# A helical minibinder against an LLM class oxidoreductase

This site asked a binder to cover a small nonpolar patch surrounded by arginines and acidic side chains, without burying charges and leaving them unpaired. The target was an LLM class flavin-dependent oxidoreductase from Actinomycetes. All structures and binding effects described here were predicted by computation, and none was measured at the bench.

Target sequence: MSELKIGTGVPMTLDGADDPRRPAVTDAARAIEELGFESLWVSDLIIGDGTPTLEAALVLAAAAAATERIDLGFSVLTVPLRPAAWIATQIATLQALSGDRLLLGVGSGGFPDSPFWQALEVPSRERGPRTDATLRALPRLLAGEPTDLVPDAPPLTLGPSTPMPPVLVGGNSPVAMRRAVEFGGWFPSLISPDDLRPAVTRLRELADERGMPAPSVTVGGHLIVGADESARSARESFVRNLVEAHGMSPEVAANVPMTAASPAELADVFAAYEAAGADRIVTGPDNGDYRAGLQMMIEARTLLN

Starting binder sequence: VQELIDAGKSGEISIAEFLARVIDVLENEDLTPQELYALRRAYFELAYEALIKSPEDDEELQRTLYEIDYLFDSN

Structure prediction before any mutation:
């Protein structure tokens, strides 16, 4: 009996907002829950170039109101972009509104050239340290305990008191892995099952050395659906970007996208990630009919039983 | 870049020397995406070894790793 959890994302941009085939955020959230996903996810897109983009916490609040049982996650919240007090207030609100269904995916960067960093006055070198400082303060803040956030300043006490959500740390760097061990969860992306397995082994080795529980593993990805020209074009474009922009060898890059033309093929992909150490996969169709792609994911998950 | 990777992986230079040279390379050289990827993978491998062997409170190592992460993100 597989214990693998499957989650998927809601749209976070308004590109094509007047296209009748594009679901509104709350309609997408209801559909994802009705289909039987374990979780739904929002991306913290800090693009800043005029792309019409929705704010992650506000979208998640709307999804919380539109759903009853599904877990609600950030994939992932860019922690250093916001003050710790504000993040804690948003998390407490989301826990209260959702009935404690939040999954806190976090990252220290992303979009390194975004104008948001300067507009919000976050120095580039402070991103890593700010992420750790905020995450370390969250348990006390969410418990409603007086918390020292700034040297020589009065402590802050928040209400309401809410449970600390599970934390899932994004990124593949050594700092990100240490952080994942410290906070109990890891959220890698752009990683094949063959590369995931040794990374999970190292993650567990560090956890054992530090006397910490093995972190959970949630893998993010992009699903390319079908075997038609649209699917081949989408895969080719994705792989080319990994080689040209990310510098991967063609052999490595070819194994990164999740591709499947049937529920049985997708079940094999899911099984490979589970065997490599994944507890959850967060993915969604990059091409083809959105709802049909989601239905294929659910059928694939059922085949693992 | 490959000479640095080879020296670090073989033990010809210490991990501390490797990390210092990674900083120097990232600050002073224009690297191709392929070179950046290869260097990042070597950095991941060797820095994990350092983390496993070091005490939790090794502040110097943590500052070095924050700086390298920042430099990779800037390239």
């Amino acid at each position: 009996m597989s214990e693998l959890k499957i989650g998927t994302g809601v749209p976070m941009t308004l590109d094509g907002a007047d296209d009748p085939r594009r679901p509104a955020v709350t309609d997408a959230a209801r559909a994802i829950e009705e289909l039987g996903f374990e979780s739904l996810w929002v991306s913290d897109l800090i693009i800043g170039d005029g792309t019409p983009t929705l704010e992650a916490a506000l979208v998640l609040a709307a999804a919380a109101a539109a759903t009853e049982r599904i877990d609600l996650g950030f994939s992932v919240l860019t922690v250093p972009l916001r003050p710790a007090a504000w993040i804690a207030t948003q998390i407490a609100t989301l826990q209260a509104l959702s009935g404690d269904r939040l999954l806190l995916g976090v990252g220290s960067g992303g979009f390194p050239d975004s104008p948001f960093w300067q507009a919000l006055e976050v120095p580039s070198r402070e991103r890593g340290p700010r992420t750790d400082a905020t995450l370390r303060a969250l348990p006390r803040l969410l418990a409603g305990e007086p918390t020292d956030l700034v040297p020589d300043a009065p402590p802050l006490t928040l209400g309401p008191s809410t449970p600390m959500p599970p934390v899932l740390v994004g990124g593949n760097s050594p700092v990100a892995m240490r952080r994942a061990v410290e906070f109990g969860g890891w959220f890698p992306s752009l990683i094949s099952p063959d590369d995931l397995r040794p990374a999970v082994t190292r993650l567990r080795e560090l956890a054992d050395e530090r006397g910490m529980p093995a972190p959970s593993v949630t893998v993010g990805g992009h699903l390319i659906v079908g075997a038609d020209e649209s699917a081949r074009s989408a895969r080719e474009s994705f792989v080319r970007n990994l080689v040209e922009a990310h510098g991967m060898s063609p052999e490595v890059a070819a194994n990164v996208p999740m591709t499947a033309a049937s529920p049985a093929e997708l079940a094999d992909v899911f099984a490979a990630y589970e065997a490599a150490g994944a507890d959850r996969i967060v993915t969604g169709p990059d091409n083809g009919d959105y709802r049909a792609g989601l239905q294929m994911m659910i059928e694939a998950r059922t085949l693992l039983n | 870049v490959q000479e640095l990777i080879d020296a670090g992986k073989s033990g010809e230079i210490s991990i501390a020397e490797f990390l210092a040279r990674v900083i120097d390379v990232l600050e002073n050289e224009d690297l191709t995406p392929q070179e950046l990827y290869a260097l990042r993978r070597a950095y991941f491998e060797l820095a994990y070894e350092a983390l496993i062997k070091s005490p939790e409170d090794d502040e110097e190592l943590q500052r070095t790793l924050y700086e390298i992460d920042y430099l990779f993100d800037s390239n």

The binder had 75 residues, so every residue numbered above 100 belongs to the target. Binder helix 3 ran from the target's G247 and M248, past P174, toward R210, while helix 4 faced S173, V175 and the stretch from S124 to D132. Each candidate was compared with the parent, the best design up to that point.

## Helices 3 and 4 and their connecting loop

Y37->R/L65->V was a far poorer predicted binder than the parent. Y37 had rested against the target's G247 and M248, which arginine only grazed, and nearby Q34 lost its hydrogen bond to the V243 backbone. V65 sat against V175, where leucine had made light contact. A flat ring may suit the G247 loop better than a flexible cation, though neither swap was tested alone.

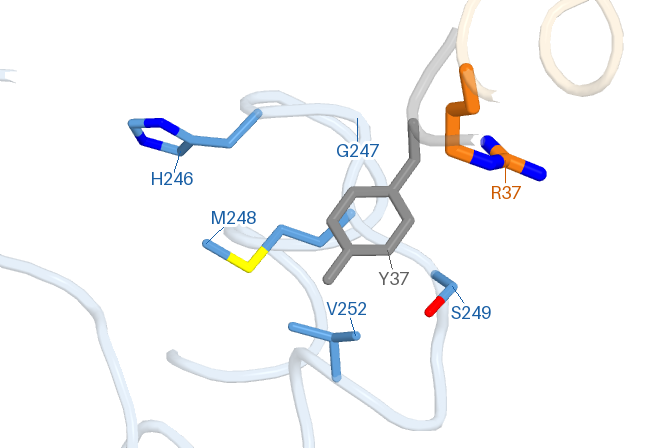
Y37->R beside target G247 and M248, with the old side chain in gray, the new one in orange and target residues in blue. The close-ups each come from a single predicted structure, whose polar contacts are dashed; some don't hold up in repeat predictions, and the text doesn't count them.

D69->Q/Y70->Q gave a poorer predicted binder. D69 had hydrogen-bonded to target S173 and leaned on V175, whereas the longer glutamine merely brushed S173. Q70 kept the tyrosine's contacts with S124 and R125 and added a hydrogen bond to R127, making position 69 the likelier source of the loss.

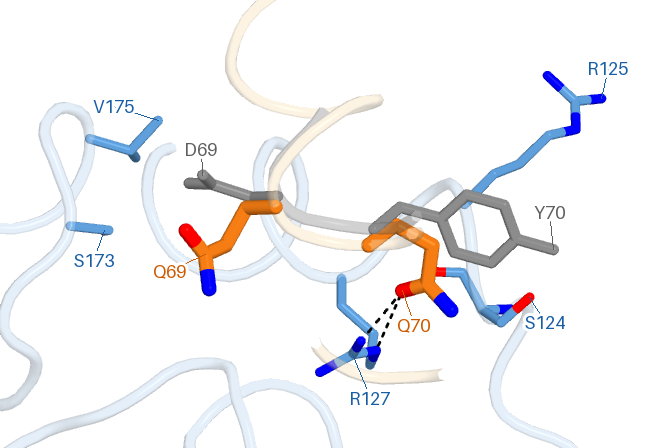
D69->Q/Y70->Q with target S124, R125, R127, S173 and V175.

With S54->E, predicted binding was essentially unchanged, and the parent was kept. This loop serine had only skimmed target R210, and glutamate found no lasting partner. Placing an acid near an arginine was not enough to form a salt bridge.

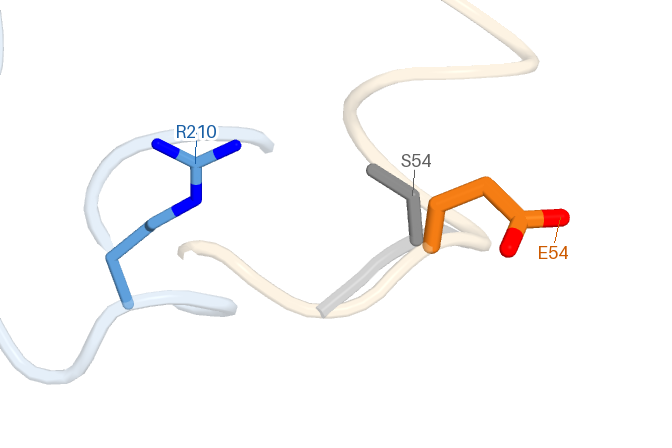
S54->E near target R210.

The candidate E67->S/D73->P was a much poorer predicted binder. Serine gave up the salt bridge from E67 to target R125, and proline lost the faint contact of D73 with P112. Proline lacks a backbone amide hydrogen and may have disturbed the end of helix 4. Over on helix 3, Q34 also lost its hold on V243 and G247.

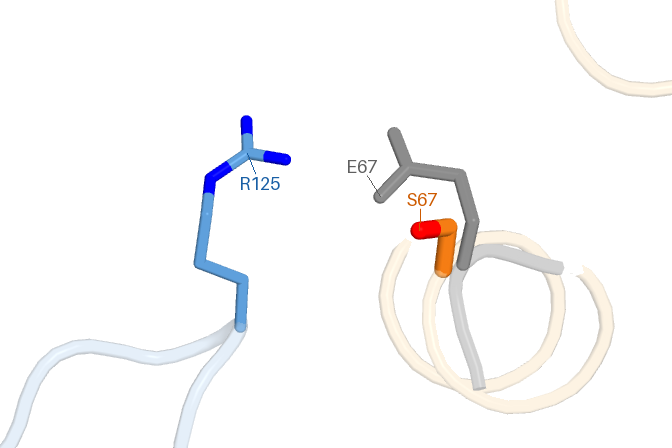
E67->S beside target R125.

## Along helix 3 and away from the interface

Y43->W/I52->R came out as a poorer predicted binder. Tryptophan lay against target P174 as tyrosine had. I52 had touched E205 and L206, and arginine left both for a salt bridge with E209. The ion pair may have been worth less than nonpolar contact with L206, although the larger ring could also have carried a cost.

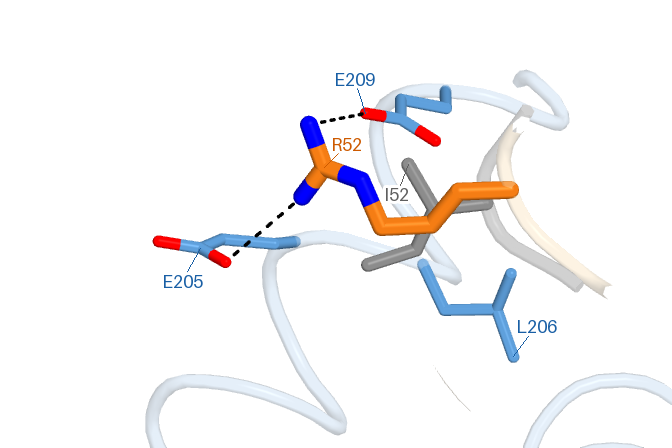
I52->R with target E205, L206 and E209.

P33->D/Y48->Q also made a poorer predicted binder. Q48 still reached target M177 and R202, but D33 kept only G247 from the proline's glancing contacts along E244 to G247. Its neighbor Q34 lost V243 and G247, and D69 slipped off V175. Proline may have helped position the start of helix 3.

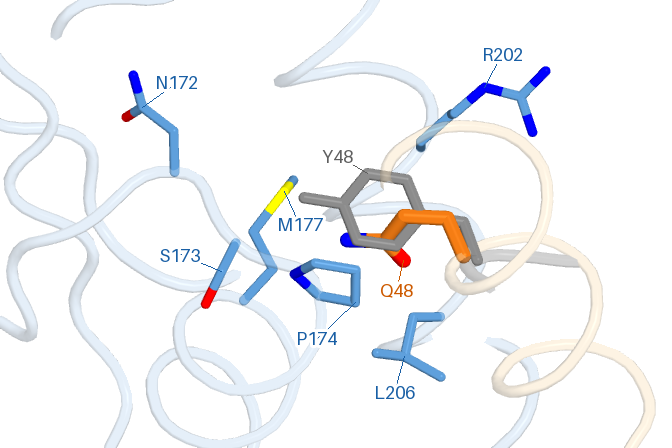
Y48->Q among target P174, M177, R202 and L206.

G8->A/R41->M was neither a better nor a poorer predicted binder, so the starting design remained the parent. Neither position had a steady target contact before or after, which fit the neutral result.

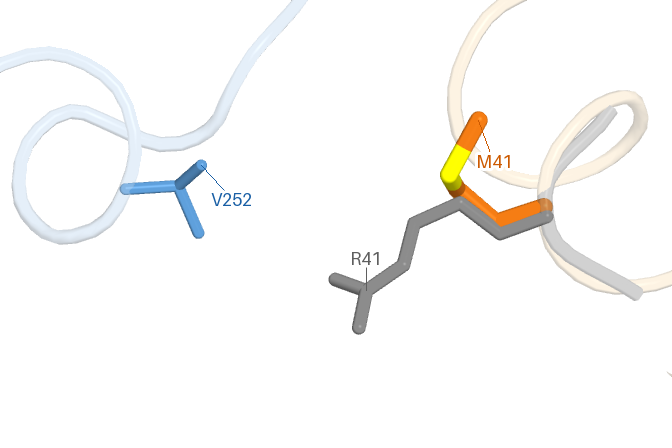
R41->M with target V252.

## Around target S173, P174 and V175

L51->A/D69->T produced a far poorer predicted binder. Alanine still touched target P174, but the backbone hydrogen bond from position 51 to R210 disappeared. Threonine lost the bond to S173 and scarcely reached V175. Both helices thus gave up a polar link, and a new salt bridge from E49 to R202 evidently did not compensate.

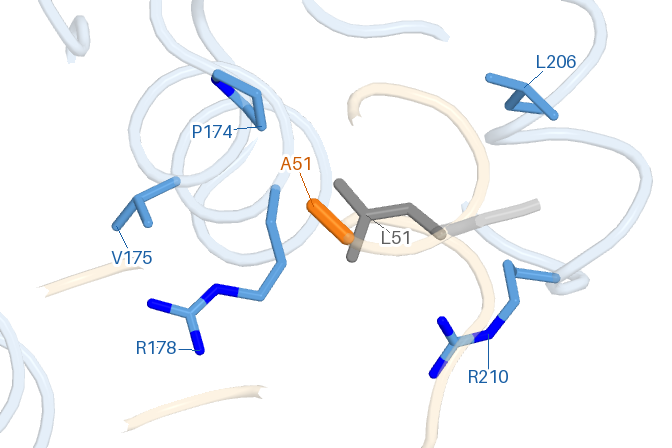
L51->A with target P174, R178, L206 and R210.

E56->Q/L65->I was likewise a far poorer predicted binder. The neutral Q56 drew away from target R210, while I65 settled against V175 and D69 lost contact with that residue. As with valine earlier, a β-branched side chain at 65 may have suited the helix badly, but these modest contact changes did not fully explain so large a drop.

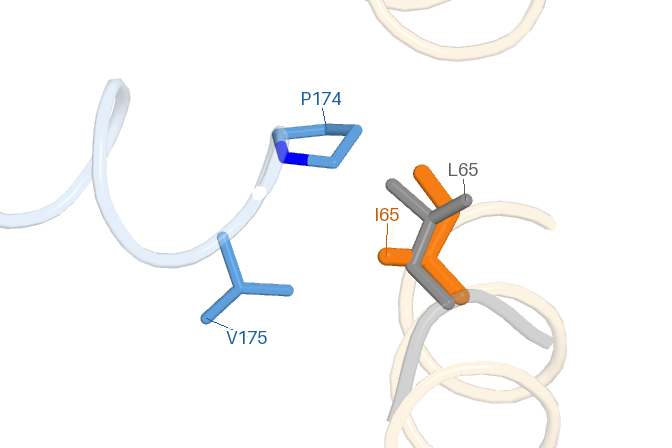
L65->I next to target P174 and V175.

The single swap Y66->E gave a better predicted binder and became the parent. Tyrosine had covered target G128, P129 and V175 and hydrogen-bonded to D132. Glutamate retained G128 and V175 and formed a salt bridge with R179, which apparently outweighed its closeness to the negatively charged D132.

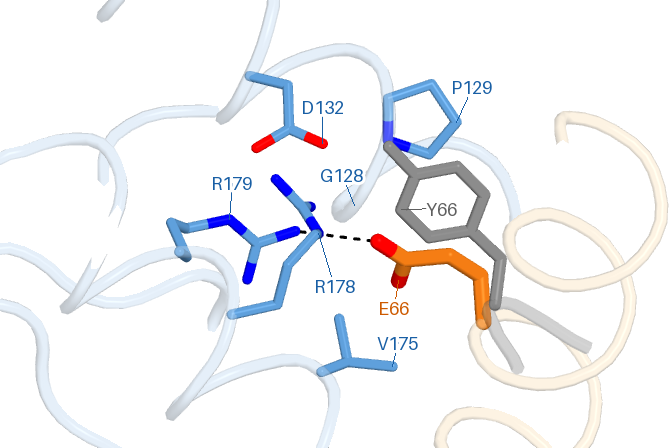
Y66->E among target G128, P129, D132, V175, R178 and R179.

On that parent, D69->Y was a far poorer predicted binder. Aspartate had supplied the hydrogen bond to target S173, and with tyrosine the binder could no longer be placed reliably on the target. No new contacts could be read, but the result suggested that this spot favored a short carboxylate, consistent with the glutamine and threonine candidates.

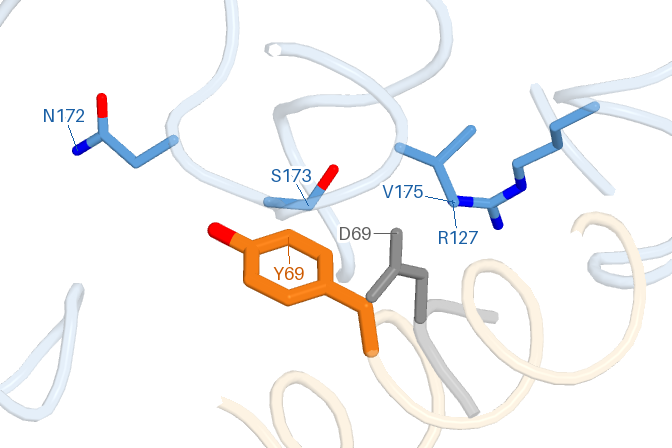
D69->Y with target R127, N172, S173 and V175.

## Facing target M177 and the R202 helix

Y48->V/E56->P proved a better predicted binder, and both swaps were carried forward. Valine gave up the tyrosine's hydrogen bonds to target E205 and the R202 backbone, but stayed against P174 and R202 and added M177. P56 kept the contact with R210. Elsewhere, F44 reached M177, Y43 regained P174 and R41 formed a salt bridge with D195. A smaller side chain may have let helix 3 seat better, or proline may have steadied the loop; the two effects could not be separated.

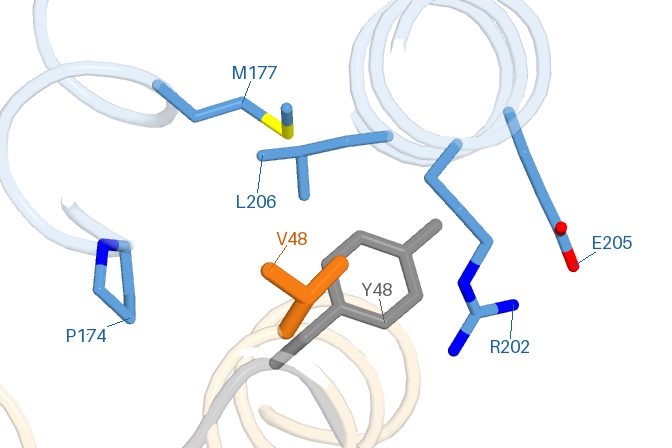
Y48->V with target P174, M177, R202, E205 and L206.

F44->N/E66->P was a poorer predicted binder than this new parent. F44 had spread across target N172, S173, P174 and M177, while asparagine kept P174 and hydrogen-bonded to the N172 backbone. E66 by then paired with both R178 and R179, and proline retained only the contact with V175. The lost salt bridges and a proline within helix 4 were both plausible costs.

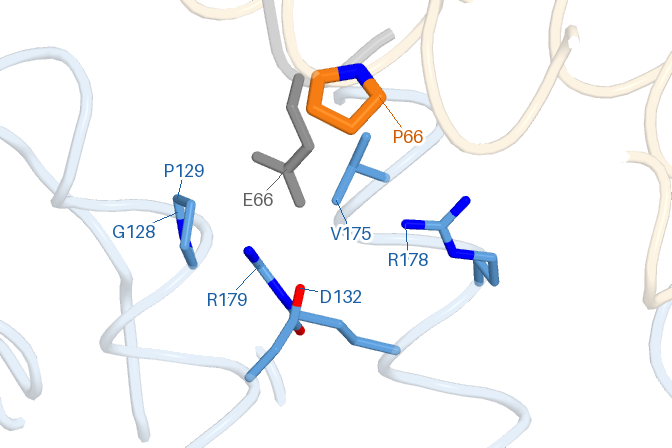
E66->P near target G128, V175, R178 and R179.

E49->Q/I52->N yielded a poorer predicted binder. Position 49 lost only a weak contact with target R202. N52 still met L206 and also reached E209, while V48 lost M177. As with arginine at 52, a polar group may have been a worse match for L206 than isoleucine.

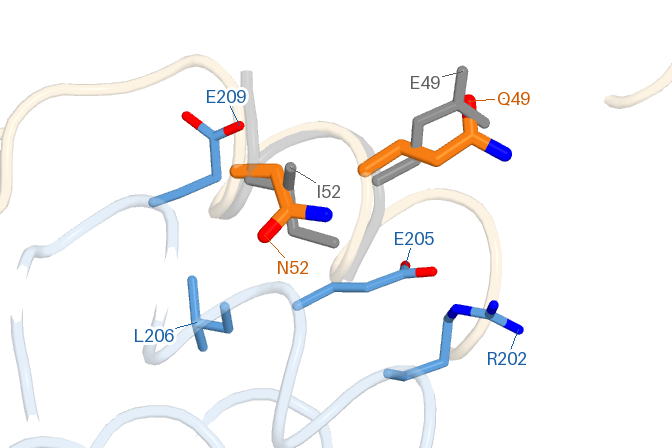
E49->Q/I52->N facing target R202, E205, L206 and E209.

F44->I was a comparable predicted binder and was not retained. Isoleucine held on to target P174 but dropped N172, S173 and M177, suggesting that the ring's wider reach added little in this parent.

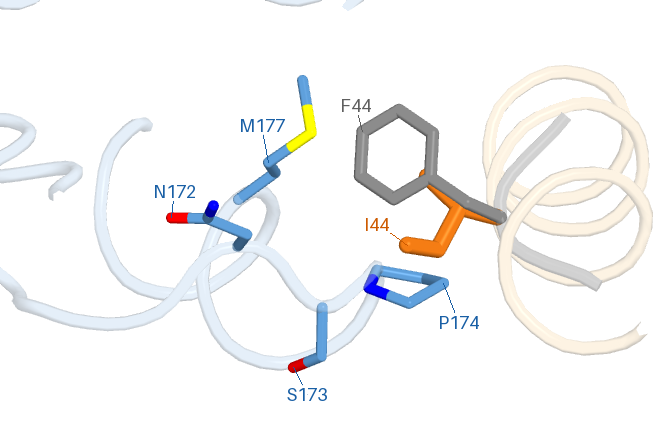
F44->I beside target N172, S173, P174 and M177.

## From target P174 to the R125 helix

A47->G/E66->Y was a better predicted binder and replaced the parent. Glycine made lighter contact with target P174 than alanine had, L65 closed onto P174, and F44 traded P174 for A199. The restored Y66 gave up the glutamate's salt bridges but covered G128, P129 and V175, hydrogen-bonded to D132 and R178, and removed the like charge beside D132. Because glutamate had beaten tyrosine earlier, the gain may have come from G47 or from the setting created by V48 and P56.

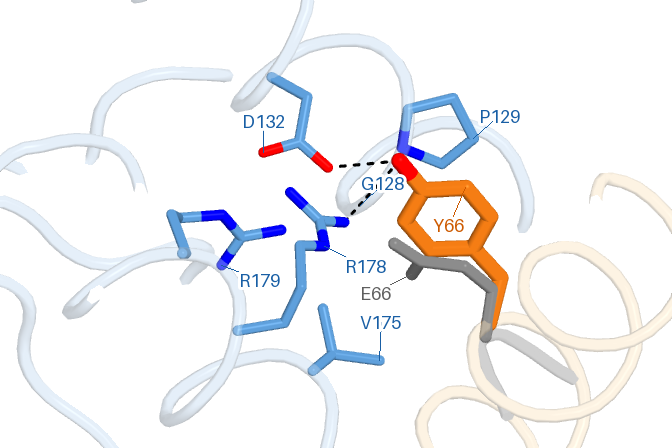
E66->Y among target G128, P129, D132, V175, R178 and R179.

E67->N left predicted binding about level, and the parent stood. A hydrogen bond to target R125 replaced the salt bridge, so a neutral polar partner appeared sufficient there.

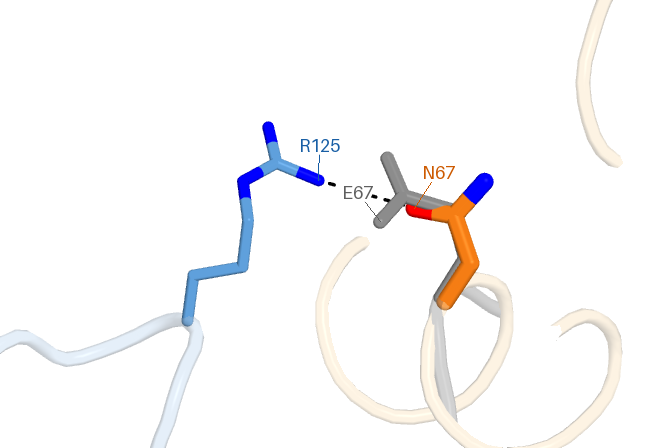
E67->N beside target R125.

## The whole interface

The best design differed from the start by A47->G/Y48->V/E56->P, with position 66 back at tyrosine. It was a far better predicted binder than the start, and its interface was modelled with confidence.

Final binder sequence: VQELIDAGKSGEISIAEFLARVIDVLENEDLTPQELYALRRAYFELGVEALIKSPPDDEELQRTLYEIDYLFDSN

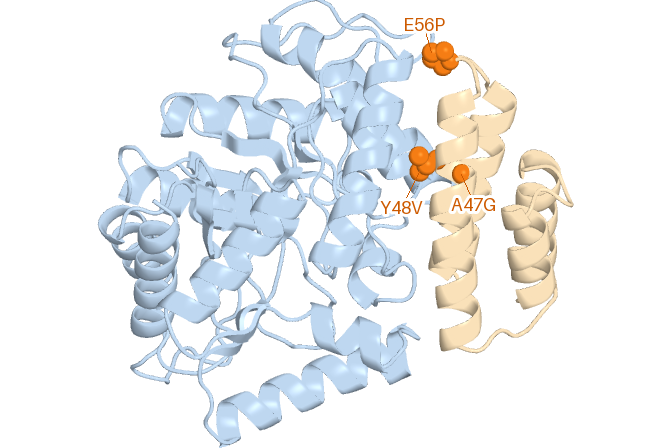
The final complex, with the target in pale blue, the binder in pale orange and side chains that differ from the start as orange spheres.

On helix 3, the predictions favored nonpolar cover for target P174, M177 and L206, supplied by Y43, F44, V48, L51 and I52, with isoleucine tolerated at 44. Q34 and Y37 held the region around target G247, and P56 in the loop met R210. Glycine at 47, valine at 48 and proline at 56 were each favored only as part of a paired swap.

On helix 4, the clearest preference was for a short aspartate at 69, hydrogen-bonded to target S173. Position 66 accepted glutamate or tyrosine depending on its surroundings, and position 67 accepted an acid or amide able to reach R125. The predictions argued most directly against a bulky ring at 69. With less certainty, because the swaps came in pairs, they disfavored arginine at 37, alanine at 51, polar residues at 52, β-branched residues at 65, loss of P33 and proline within helix 4.